Changing a nanobody against a Bacteroidales tetratricopeptide repeat protein

The starting design was a 121-residue nanobody that could not be placed on its target with any confidence. That target was a tetratricopeptide repeat protein from Bacteroidales, or possibly one domain of it. All structures and binding outcomes here were computed, and none was measured.

Target sequence: MTLPTEITHLIDKNEIEEAIVAITRLIENSHDNACLFFERGRLFWRLERRRDAISDYARAAELDPSSPAAEALEQAMTIMQFYDKSRYNP

Starting nanobody: QVQLQESGGGLVQAGGSLRLSCAASGRTSSILAMGWFRQAPGKEREFVAAIASTFGITNYADSVKGRFTISRDNAKNTVYLQMNSLKPEDTAVYYCAAKASRSRSGISAYWGQGTQVTVSS

Computed backbone of the complex, before any changes:
């Protein structure tokens, strides 16, 4: 369930758009692999493509309910709402 | 309940750096995200940065991107705001905030008392 070394090297060099392209090619060949969607979602978030990240997290959670993607989705949604609608703090 | 305590504010020259800390206590296992807001005199409070409890999910206001970095130490239930290349416009009271889940109440927000950051030219 780890990313290929080629992709992790791209991420380490901060070549995030290239890493997304590489993961997308892997998804085309293994389109039910929840790990690939989860990892691409993390990269989309780094590029501030928040809707794309949420879509990938949701897809990963749908494909594998035991994936960390469901928690990642909740946390991403919380971050997007963080400063907009603070609740009363008793 | 979650209690938040900020520290690290102070006076610094423009171009300088400060690191703010926010220690959380109480029901910290329910915290989903923590972050920072700031408020200058006569202005509305504005979002600065936030970080989720796991997965390295962060968000920054455009005005601080590239200069500020938010991080967290899960063992200490503490988040940090590293502020570099400070400008007089960054002068404000900085507030720590946390969003935490409740079982049937959804998500609640908690705030610290604030720490003053003053950037002199």
């Amino acid at each position: 369930m780890t990313l290929p070394t080629e992709i992790t090297h791209l991420i380490d060099k901060n070549e995030i758009e290239e890493a997304i392209v590489a993961i997308t090619r892997l998804i085309e060949n293994s389109h039910d692999n929840a790990c690939l969607f989860f990892e691409r979602g993390r990269l989309f978030w780094r590029l501030e493509r928040r809707r794309d990240a949420i879509s990938d997290y949701a897809r990963a959670a749908e494909l594998d309910p035991s994936s960390p993607a469901a928690e990642a989705l909740e946390q991403a949604m919380t971050i997007m709402q963080f400063y907009d609608k603070s609740r009363y703090n008793p | 309940q979650v209690q938040l305590q900020e520290s690290g504010g102070g006076l610094v020259q423009a171009g300088g750096s400060l690191r703010l800390s926010c220690a959380a206590s109480g029901r910290t296992s329910s915290i989903l995200a923590m972050g920072w807001f700031r408020q200058a005199p006569g202005k509305e409070r504005e979002f600065v940065a936030a970080i989720a409890s796991t997965f390295g999910i962060t968000n920054y206001a455009d005005s601080v991107k590239g200069r500020f970095t938010i991080s967290r130490d899960n063992a200490k239930n503490t988040v940090y705001l590293q502020m570099n290349s400070l400008k007089p416009e960054d002068t404000a009271v900085y507030y720590c905030a946390a969003k935490a889940s409740r079982s049937r109440s959804g998500i609640s927000a908690y705030w610290g008392q604030g720490t003053q950051v003053t950037v002199s030219s």

Residues are numbered sequentially along each chain, not by an antibody scheme, and CDR1, CDR2 and CDR3 are the nanobody's variable loops. Each mutant was made from, and compared with, the best design up to that point, called the baseline. All changes were in the nanobody.

Our model suggested that I57→M, in CDR2, greatly enhanced recognition of the target. The nanobody now had a defined pose, with its M57 lying against the target's helical residues W45, Y57, A72, Q75 and A76. Isoleucine branches next to the backbone, whereas methionine is unbranched and flexible, which probably let it reach in among these aromatic rings and small alanines. This mutant became the baseline.

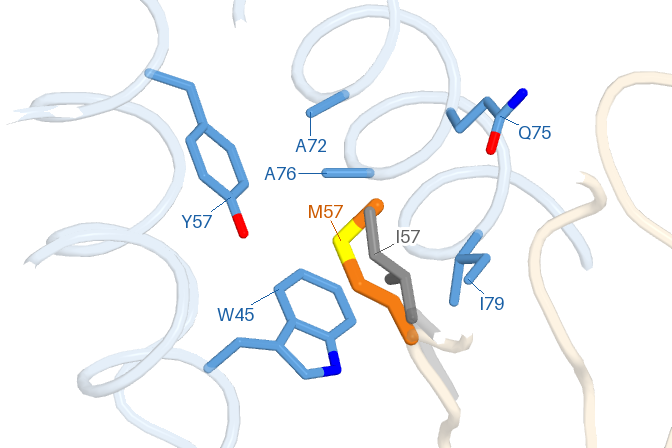
I57→M is shown with the old side chain in gray, the new one in orange, and target residues including W45, Y57, A72 and A76 in blue. Here and below, any dashes link polar atoms that lie close in one sampled model; the discussion ignores those that don't recur across predictions.

The predicted effect of M34→L/M57→I/A97→M on binding, judged against the baseline, was a reduction. Back as isoleucine, nanobody residue 57 kept the target's W45 and A76 but lost Y57, A72 and Q75. Residue 34 still grazed target F82, and residue 97 still rested on it. The reversal at 57 was the likeliest cause, although the changes were not separated. None was kept.

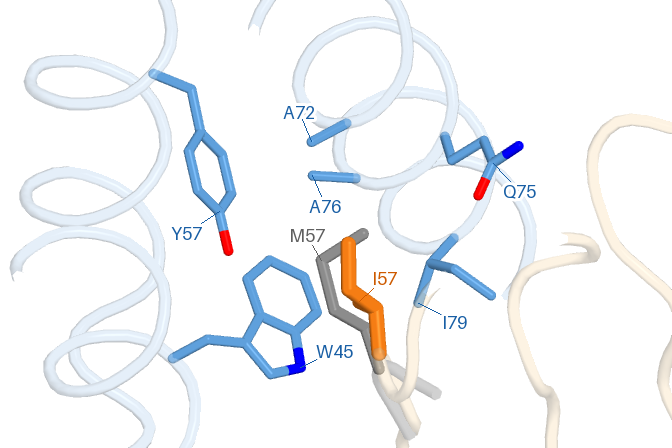
M57→I is shown among target W45, Y57, A72, Q75, A76 and I79.

Once A33→I was introduced in CDR1, the modelled interaction weakened. Alanine had touched target T78 and F82, and isoleucine reached Q75 and I79 as well. Nearby, nanobody S53 gained a hydrogen bond to target Q75, while nanobody A52 left target I79. The larger side chain may have wedged apart surfaces that already fitted closely, so extra contacts need not mean a better fit. A33 stayed.

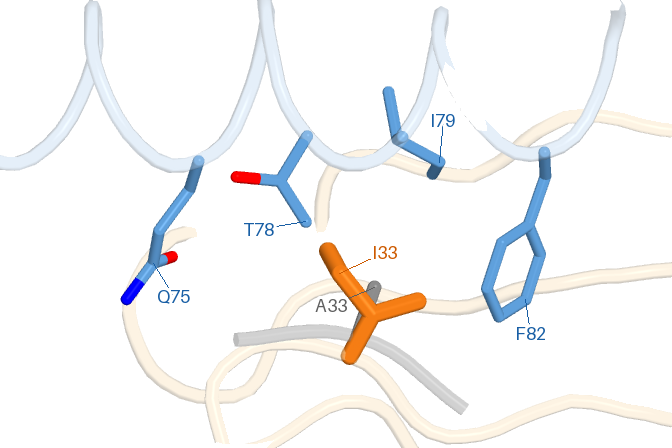
A33→I is shown beside target Q75, T78, I79 and F82.

The computed effect of T58→I on binding was neutral. Both residues hydrogen-bonded to target W45 through the CDR2 backbone, which may be why the side chain mattered little. Contacts appeared elsewhere, including a salt bridge from nanobody E44 to target K85, but brought no clear benefit. The baseline stood.

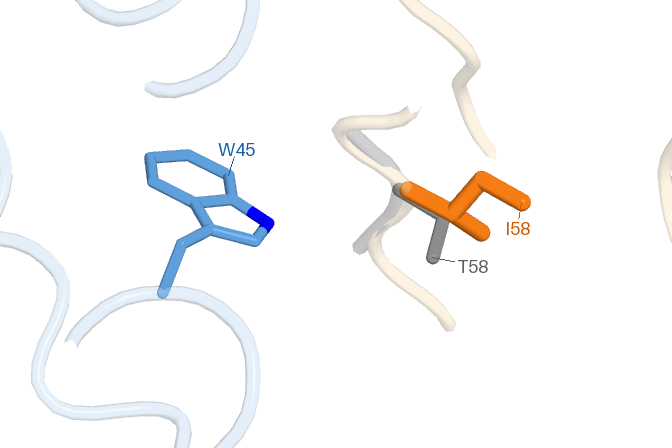
T58→I is shown next to target W45.

For A50→L, the model indicated impaired binding. Nanobody A50 had rested on target F82, and leucine added I79, while nanobody A52 lost its own contact with I79. Nanobody K65 also came close to target R50, another positive charge. Crowding was a plausible explanation, as at position 33, and the alanine was retained.

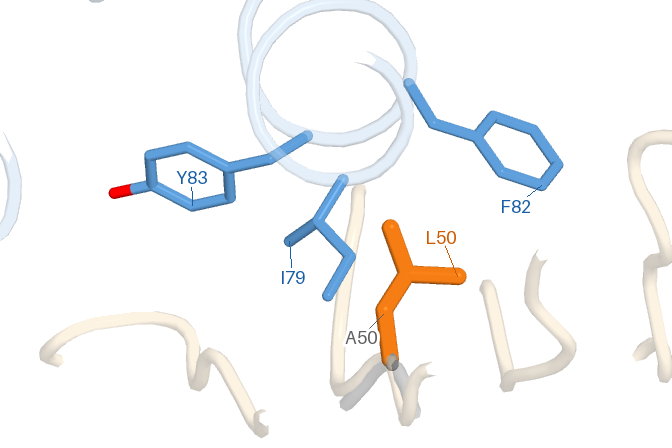
A50→L is shown with target I79, F82 and Y83.

Between the baseline and the A98→S mutant, neither was predicted to be the better binder. This CDR3 residue only brushed target F82 in either form, so the added hydroxyl apparently had little to gain or disturb. The change was dropped.

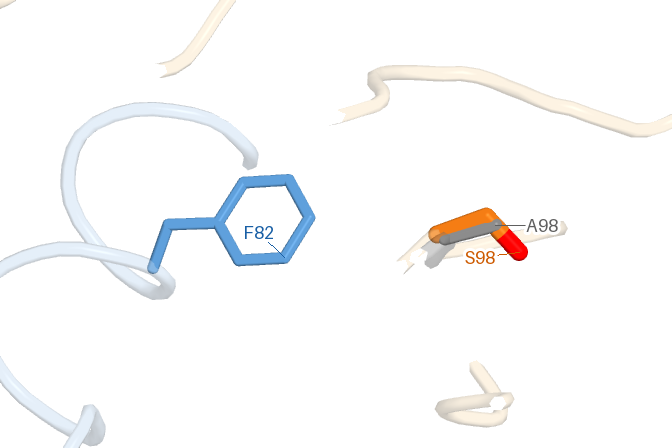
A98→S is shown near target F82.

Our model suggested that S101→A, also in CDR3, had little effect on recognition. Serine had made glancing contact with target E74, and alanine made no lasting contact at all. That light touch seemed dispensable, and the baseline remained as it was.

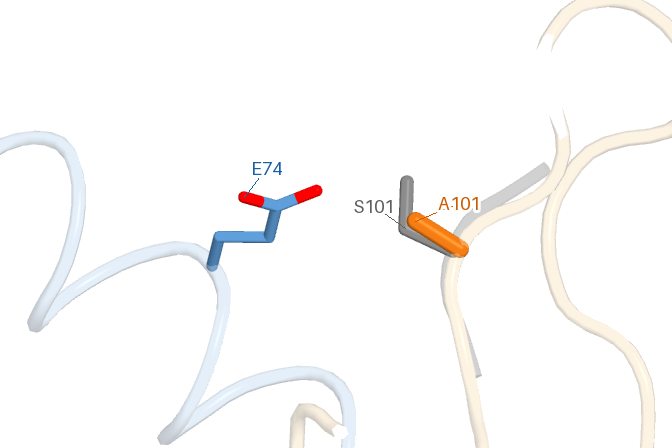
S101→A is shown near target E74.

The predicted effect of M57→L on binding, relative to the baseline, was a large reduction. Methionine had lain against target W45, Y57, A72, Q75 and A76, but with leucine the nanobody could no longer be placed reliably. The two side chains are both hydrophobic and similar in size, so this single change pointed to shape: the site seemed to suit a slender, flexible chain better than a branched one. M57 stayed.

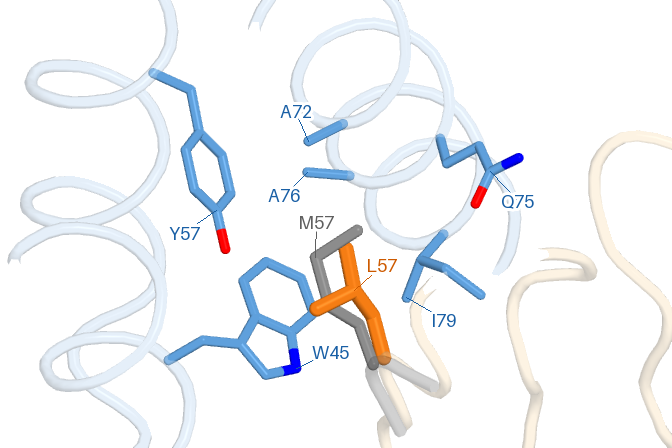
M57→L is shown among target W45, Y57, A72, Q75, A76 and I79.

Once G56→D was introduced, the modelled interaction strengthened. Neither residue held a contact with the target, but other parts of CDR2 adjusted. Nanobody S53 and the backbone of F55 gained hydrogen bonds to target Q75, and nanobody A50 took over from A52 against target I79. Glycine leaves a backbone unusually free, so aspartate may have helped indirectly by steadying the loop. The new baseline carried I57→M/G56→D.

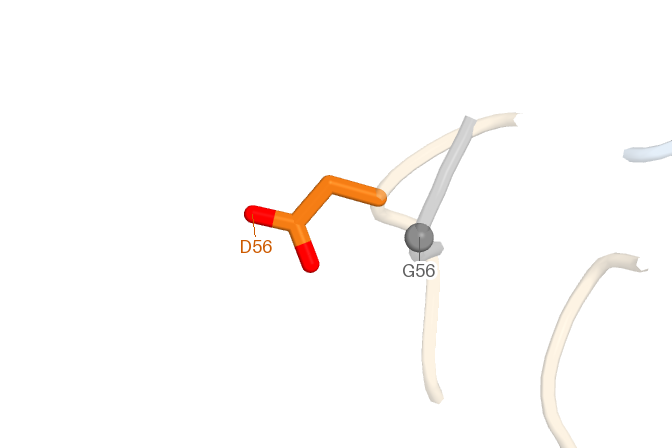
G56→D is shown with no target residue close enough to draw.

The computed effect of I51→V/S53→G/F55→R on binding was strongly negative. In the baseline, nanobody F55 had spread across target F38, P68, E71, A72 and Q75, nanobody S53 had hydrogen-bonded to Q75, and nanobody I51 had skimmed I79. The mutant had no trustworthy pose to compare. Losing the aromatic ring or the serine hydroxyl could have been costly, but no single change could be blamed. All were discarded.

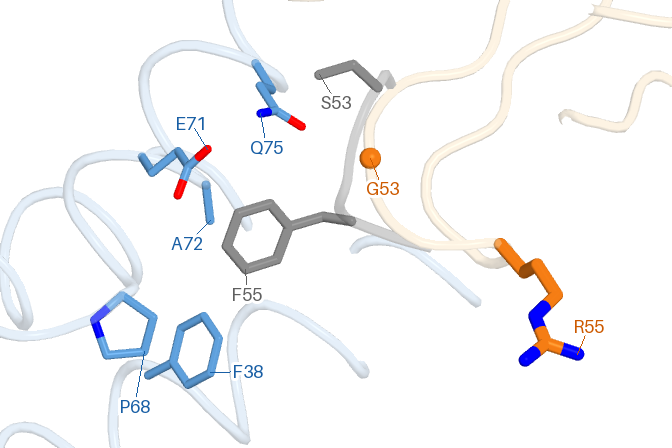
F55→R and S53→G are shown with the mutant laid onto the baseline's pose, beside target F38, P68, E71, A72 and Q75.

For A52→T/M57→W/K99→F, the model indicated severely impaired binding. Nanobody A52 had sat against target Q75, M57 in the site around target W45 and Y57, and K99 along target T78 and F82. Afterwards the placement was too uncertain to assign contacts. Tryptophan may have been too bulky for the methionine's site, though either accompanying change could have contributed. The baseline was kept.

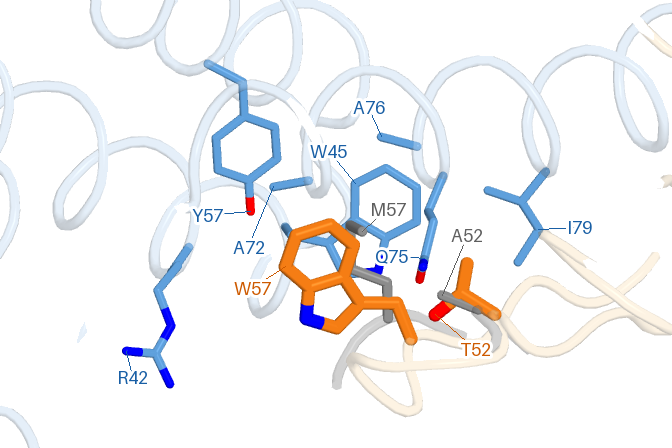
M57→W and A52→T are shown with target residues including W45, Y57, Q75 and I79.

Of the baseline and the S103→P mutant, neither came out clearly ahead in predicted binding. This CDR3 position had no persistent target contact before or after, although nanobody N59 picked up one with target Y83. The loop seemed to tolerate proline's restricted backbone here, but the change was not carried forward.

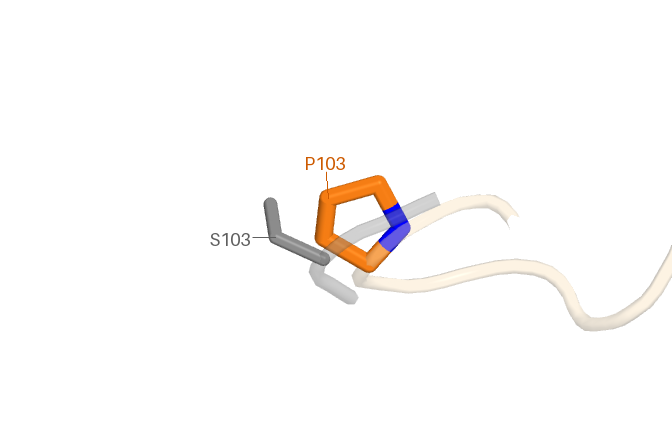
S103→P is shown with no target residue within drawing range.

Our model suggested that T54→S left recognition about the same. Serine preserved threonine's hydrogen bonds to target E71 and Q75, though the neighbouring F55 lost its backbone bond to Q75. Both side chains carry a hydroxyl, so threonine's extra methyl group appeared to add little. The baseline kept T54.

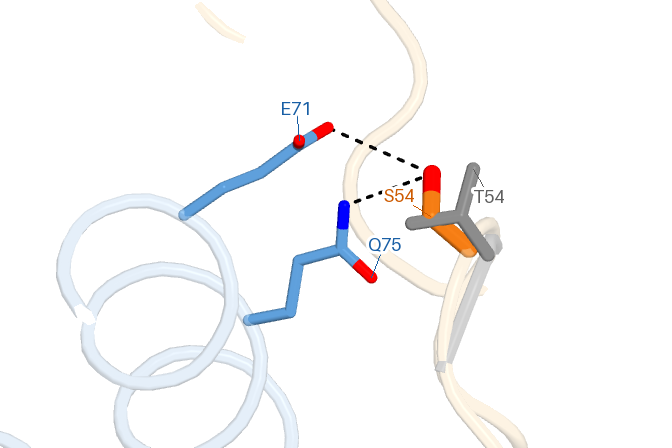
T54→S is shown beside target E71 and Q75.

Judged against the baseline, the predicted effect of I107→W was a reduction in binding. This CDR3 isoleucine had only grazed target T78 and Q81, whereas tryptophan hydrogen-bonded to T78 and leaned on Q81. Nanobody F37 also met target K85, but nanobody A50 came away from target I79. The large ring may have made its contacts at the expense of the fit elsewhere, and it was not adopted.

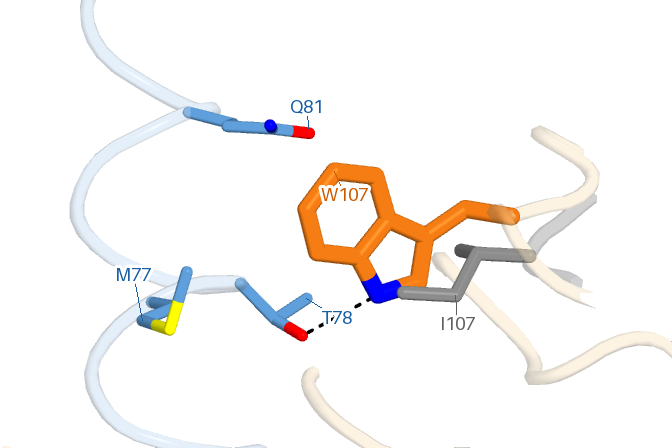
I107→W is shown with target M77, T78 and Q81.

The modelled effect of I51→D/F55→L/A97→V on binding was strongly negative. Leucine at nanobody position 55 still lay on target E71 and A72 but gave up the ring's packing against F38, P68 and Q75. Nanobody S53 and T54 lost their backbone bonds to target Q75, and A50 lost target I79. Residue 51 still only skimmed I79, while V97 pressed closer to target F82. The smaller side chain at 55 was a reasonable suspect, but a charge at 51, which usually points into the nanobody's core, could also have distorted CDR2. None of the changes was kept.

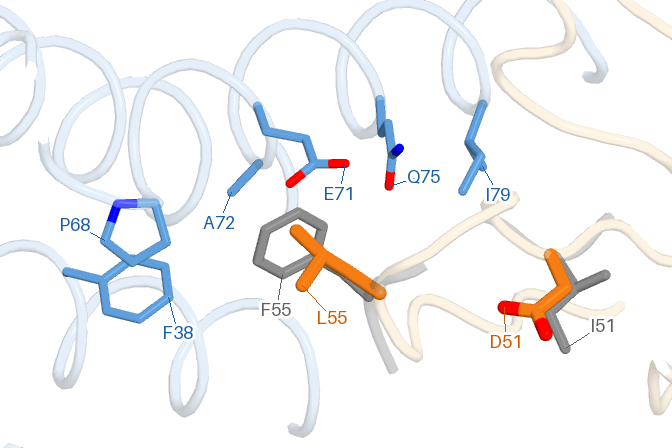
F55→L and I51→D are shown with target F38, P68, E71, A72, Q75 and I79.

For K99→L, the model indicated impaired binding. Both side chains lay against target T78 and F82, so the local contacts did not explain the result. Elsewhere, nanobody A50 lost its packing with target I79, as did nanobody N59 with target R50. Replacing lysine's long, flexible chain with a branched one may have shifted the nanobody's seating. K99 stayed.

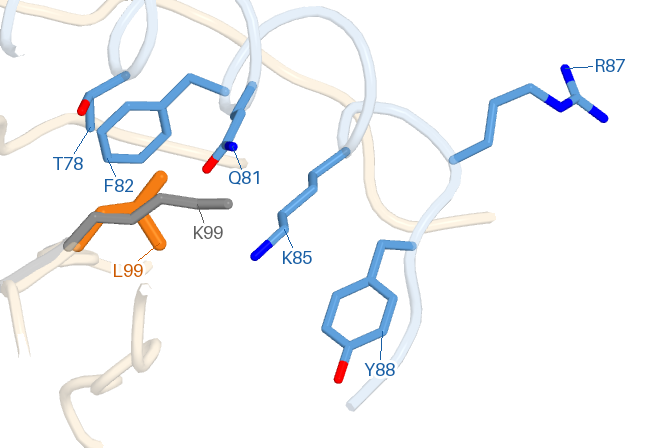
K99→L is shown with target residues including T78, Q81, F82 and K85.

Of the baseline and the M34→S/T54→S/S105→G mutant, the better predicted binder was the mutant. The contacts offered no clear reason. Nanobody residue 34 still brushed target F82, and residue 105 still had no stable partner. S54 kept its hydrogen bonds to target Q75 but lost the one to E71, and nanobody F55 lost its backbone bond to Q75. Since T54→S alone had been neutral, the gain presumably involved one or both of the other changes, perhaps through loop shape. All three entered the baseline.

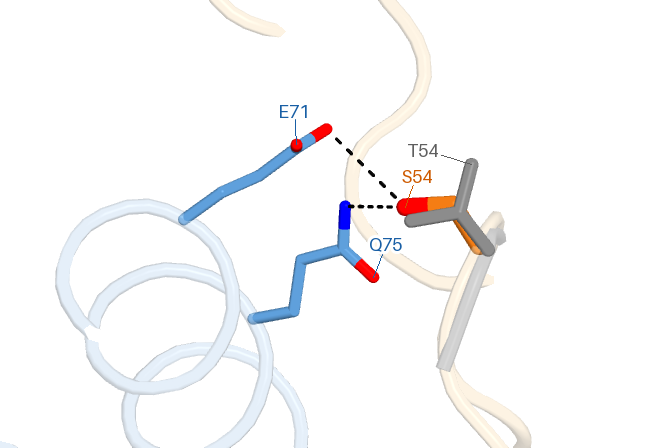
T54→S is shown next to target E71 and Q75.

Our model suggested that A50→D greatly hindered recognition of the target. Aspartate touched target I79 and F82 just as alanine had, while nanobody N59 lost its contact with I79. Holding a carboxylate against hydrophobic side chains strips it of water without supplying a polar partner, which probably explained why it cost so much. The alanine stayed.

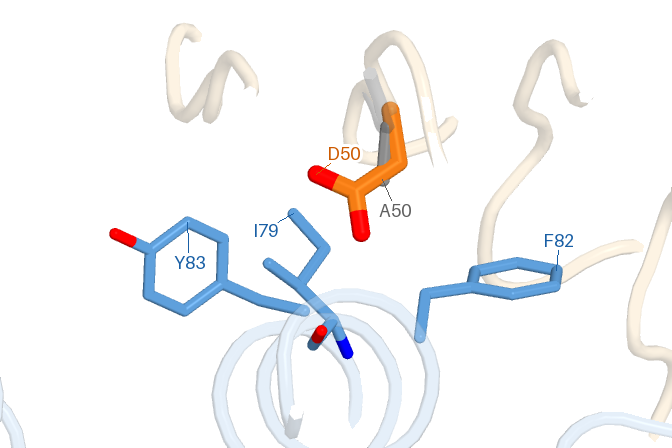
A50→D is shown beside target I79, F82 and Y83.

The best design overall therefore carried M34→S/T54→S/G56→D/I57→M/S105→G. It had a confidently modelled interface and was predicted to bind far better than the starting nanobody.

Final nanobody: QVQLQESGGGLVQAGGSLRLSCAASGRTSSILASGWFRQAPGKEREFVAAIASSFDMTNYADSVKGRFTISRDNAKNTVYLQMNSLKPEDTAVYYCAAKASRSRGGISAYWGQGTQVTVSS

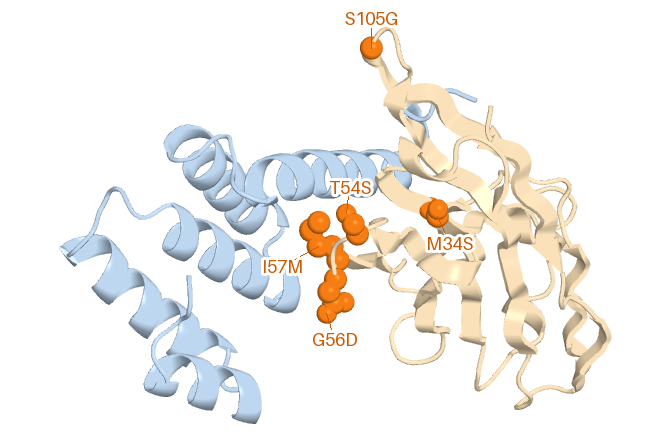
The whole final complex is shown with the target in pale blue, the nanobody in pale orange, and the side chains that differ from the start as orange spheres.

Taken together, the predictions favored a binder that met the target's helices chiefly through CDR2. The clearest preference was for methionine at nanobody position 57, against target W45, Y57, A72, Q75 and A76. Beside it, the favored designs had an aromatic F55 over target F38 and P68, although that ring was only ever replaced along with other changes. Small hydroxyl-bearing residues at 53 and 54 hydrogen-bonded to target Q75, and aspartate was preferred to glycine at 56 despite having no steady contact. Further polar links ran from the nanobody's T58 backbone to target W45, from N59 to target R50, and from K65 to target E48.

The other main patch was target T78, I79, F82 and Y83. Here the predictions favored small, nonpolar alanines at nanobody positions 33 and 50 and lysine over leucine at 99, with the framework rings F37 and F47, which were never varied, resting on target F82. They argued against branching at 57, extra bulk at 33, 50 or 107, and a negative charge at 50. In these models, a side chain that suited the available space generally served better than one that simply touched more of the target.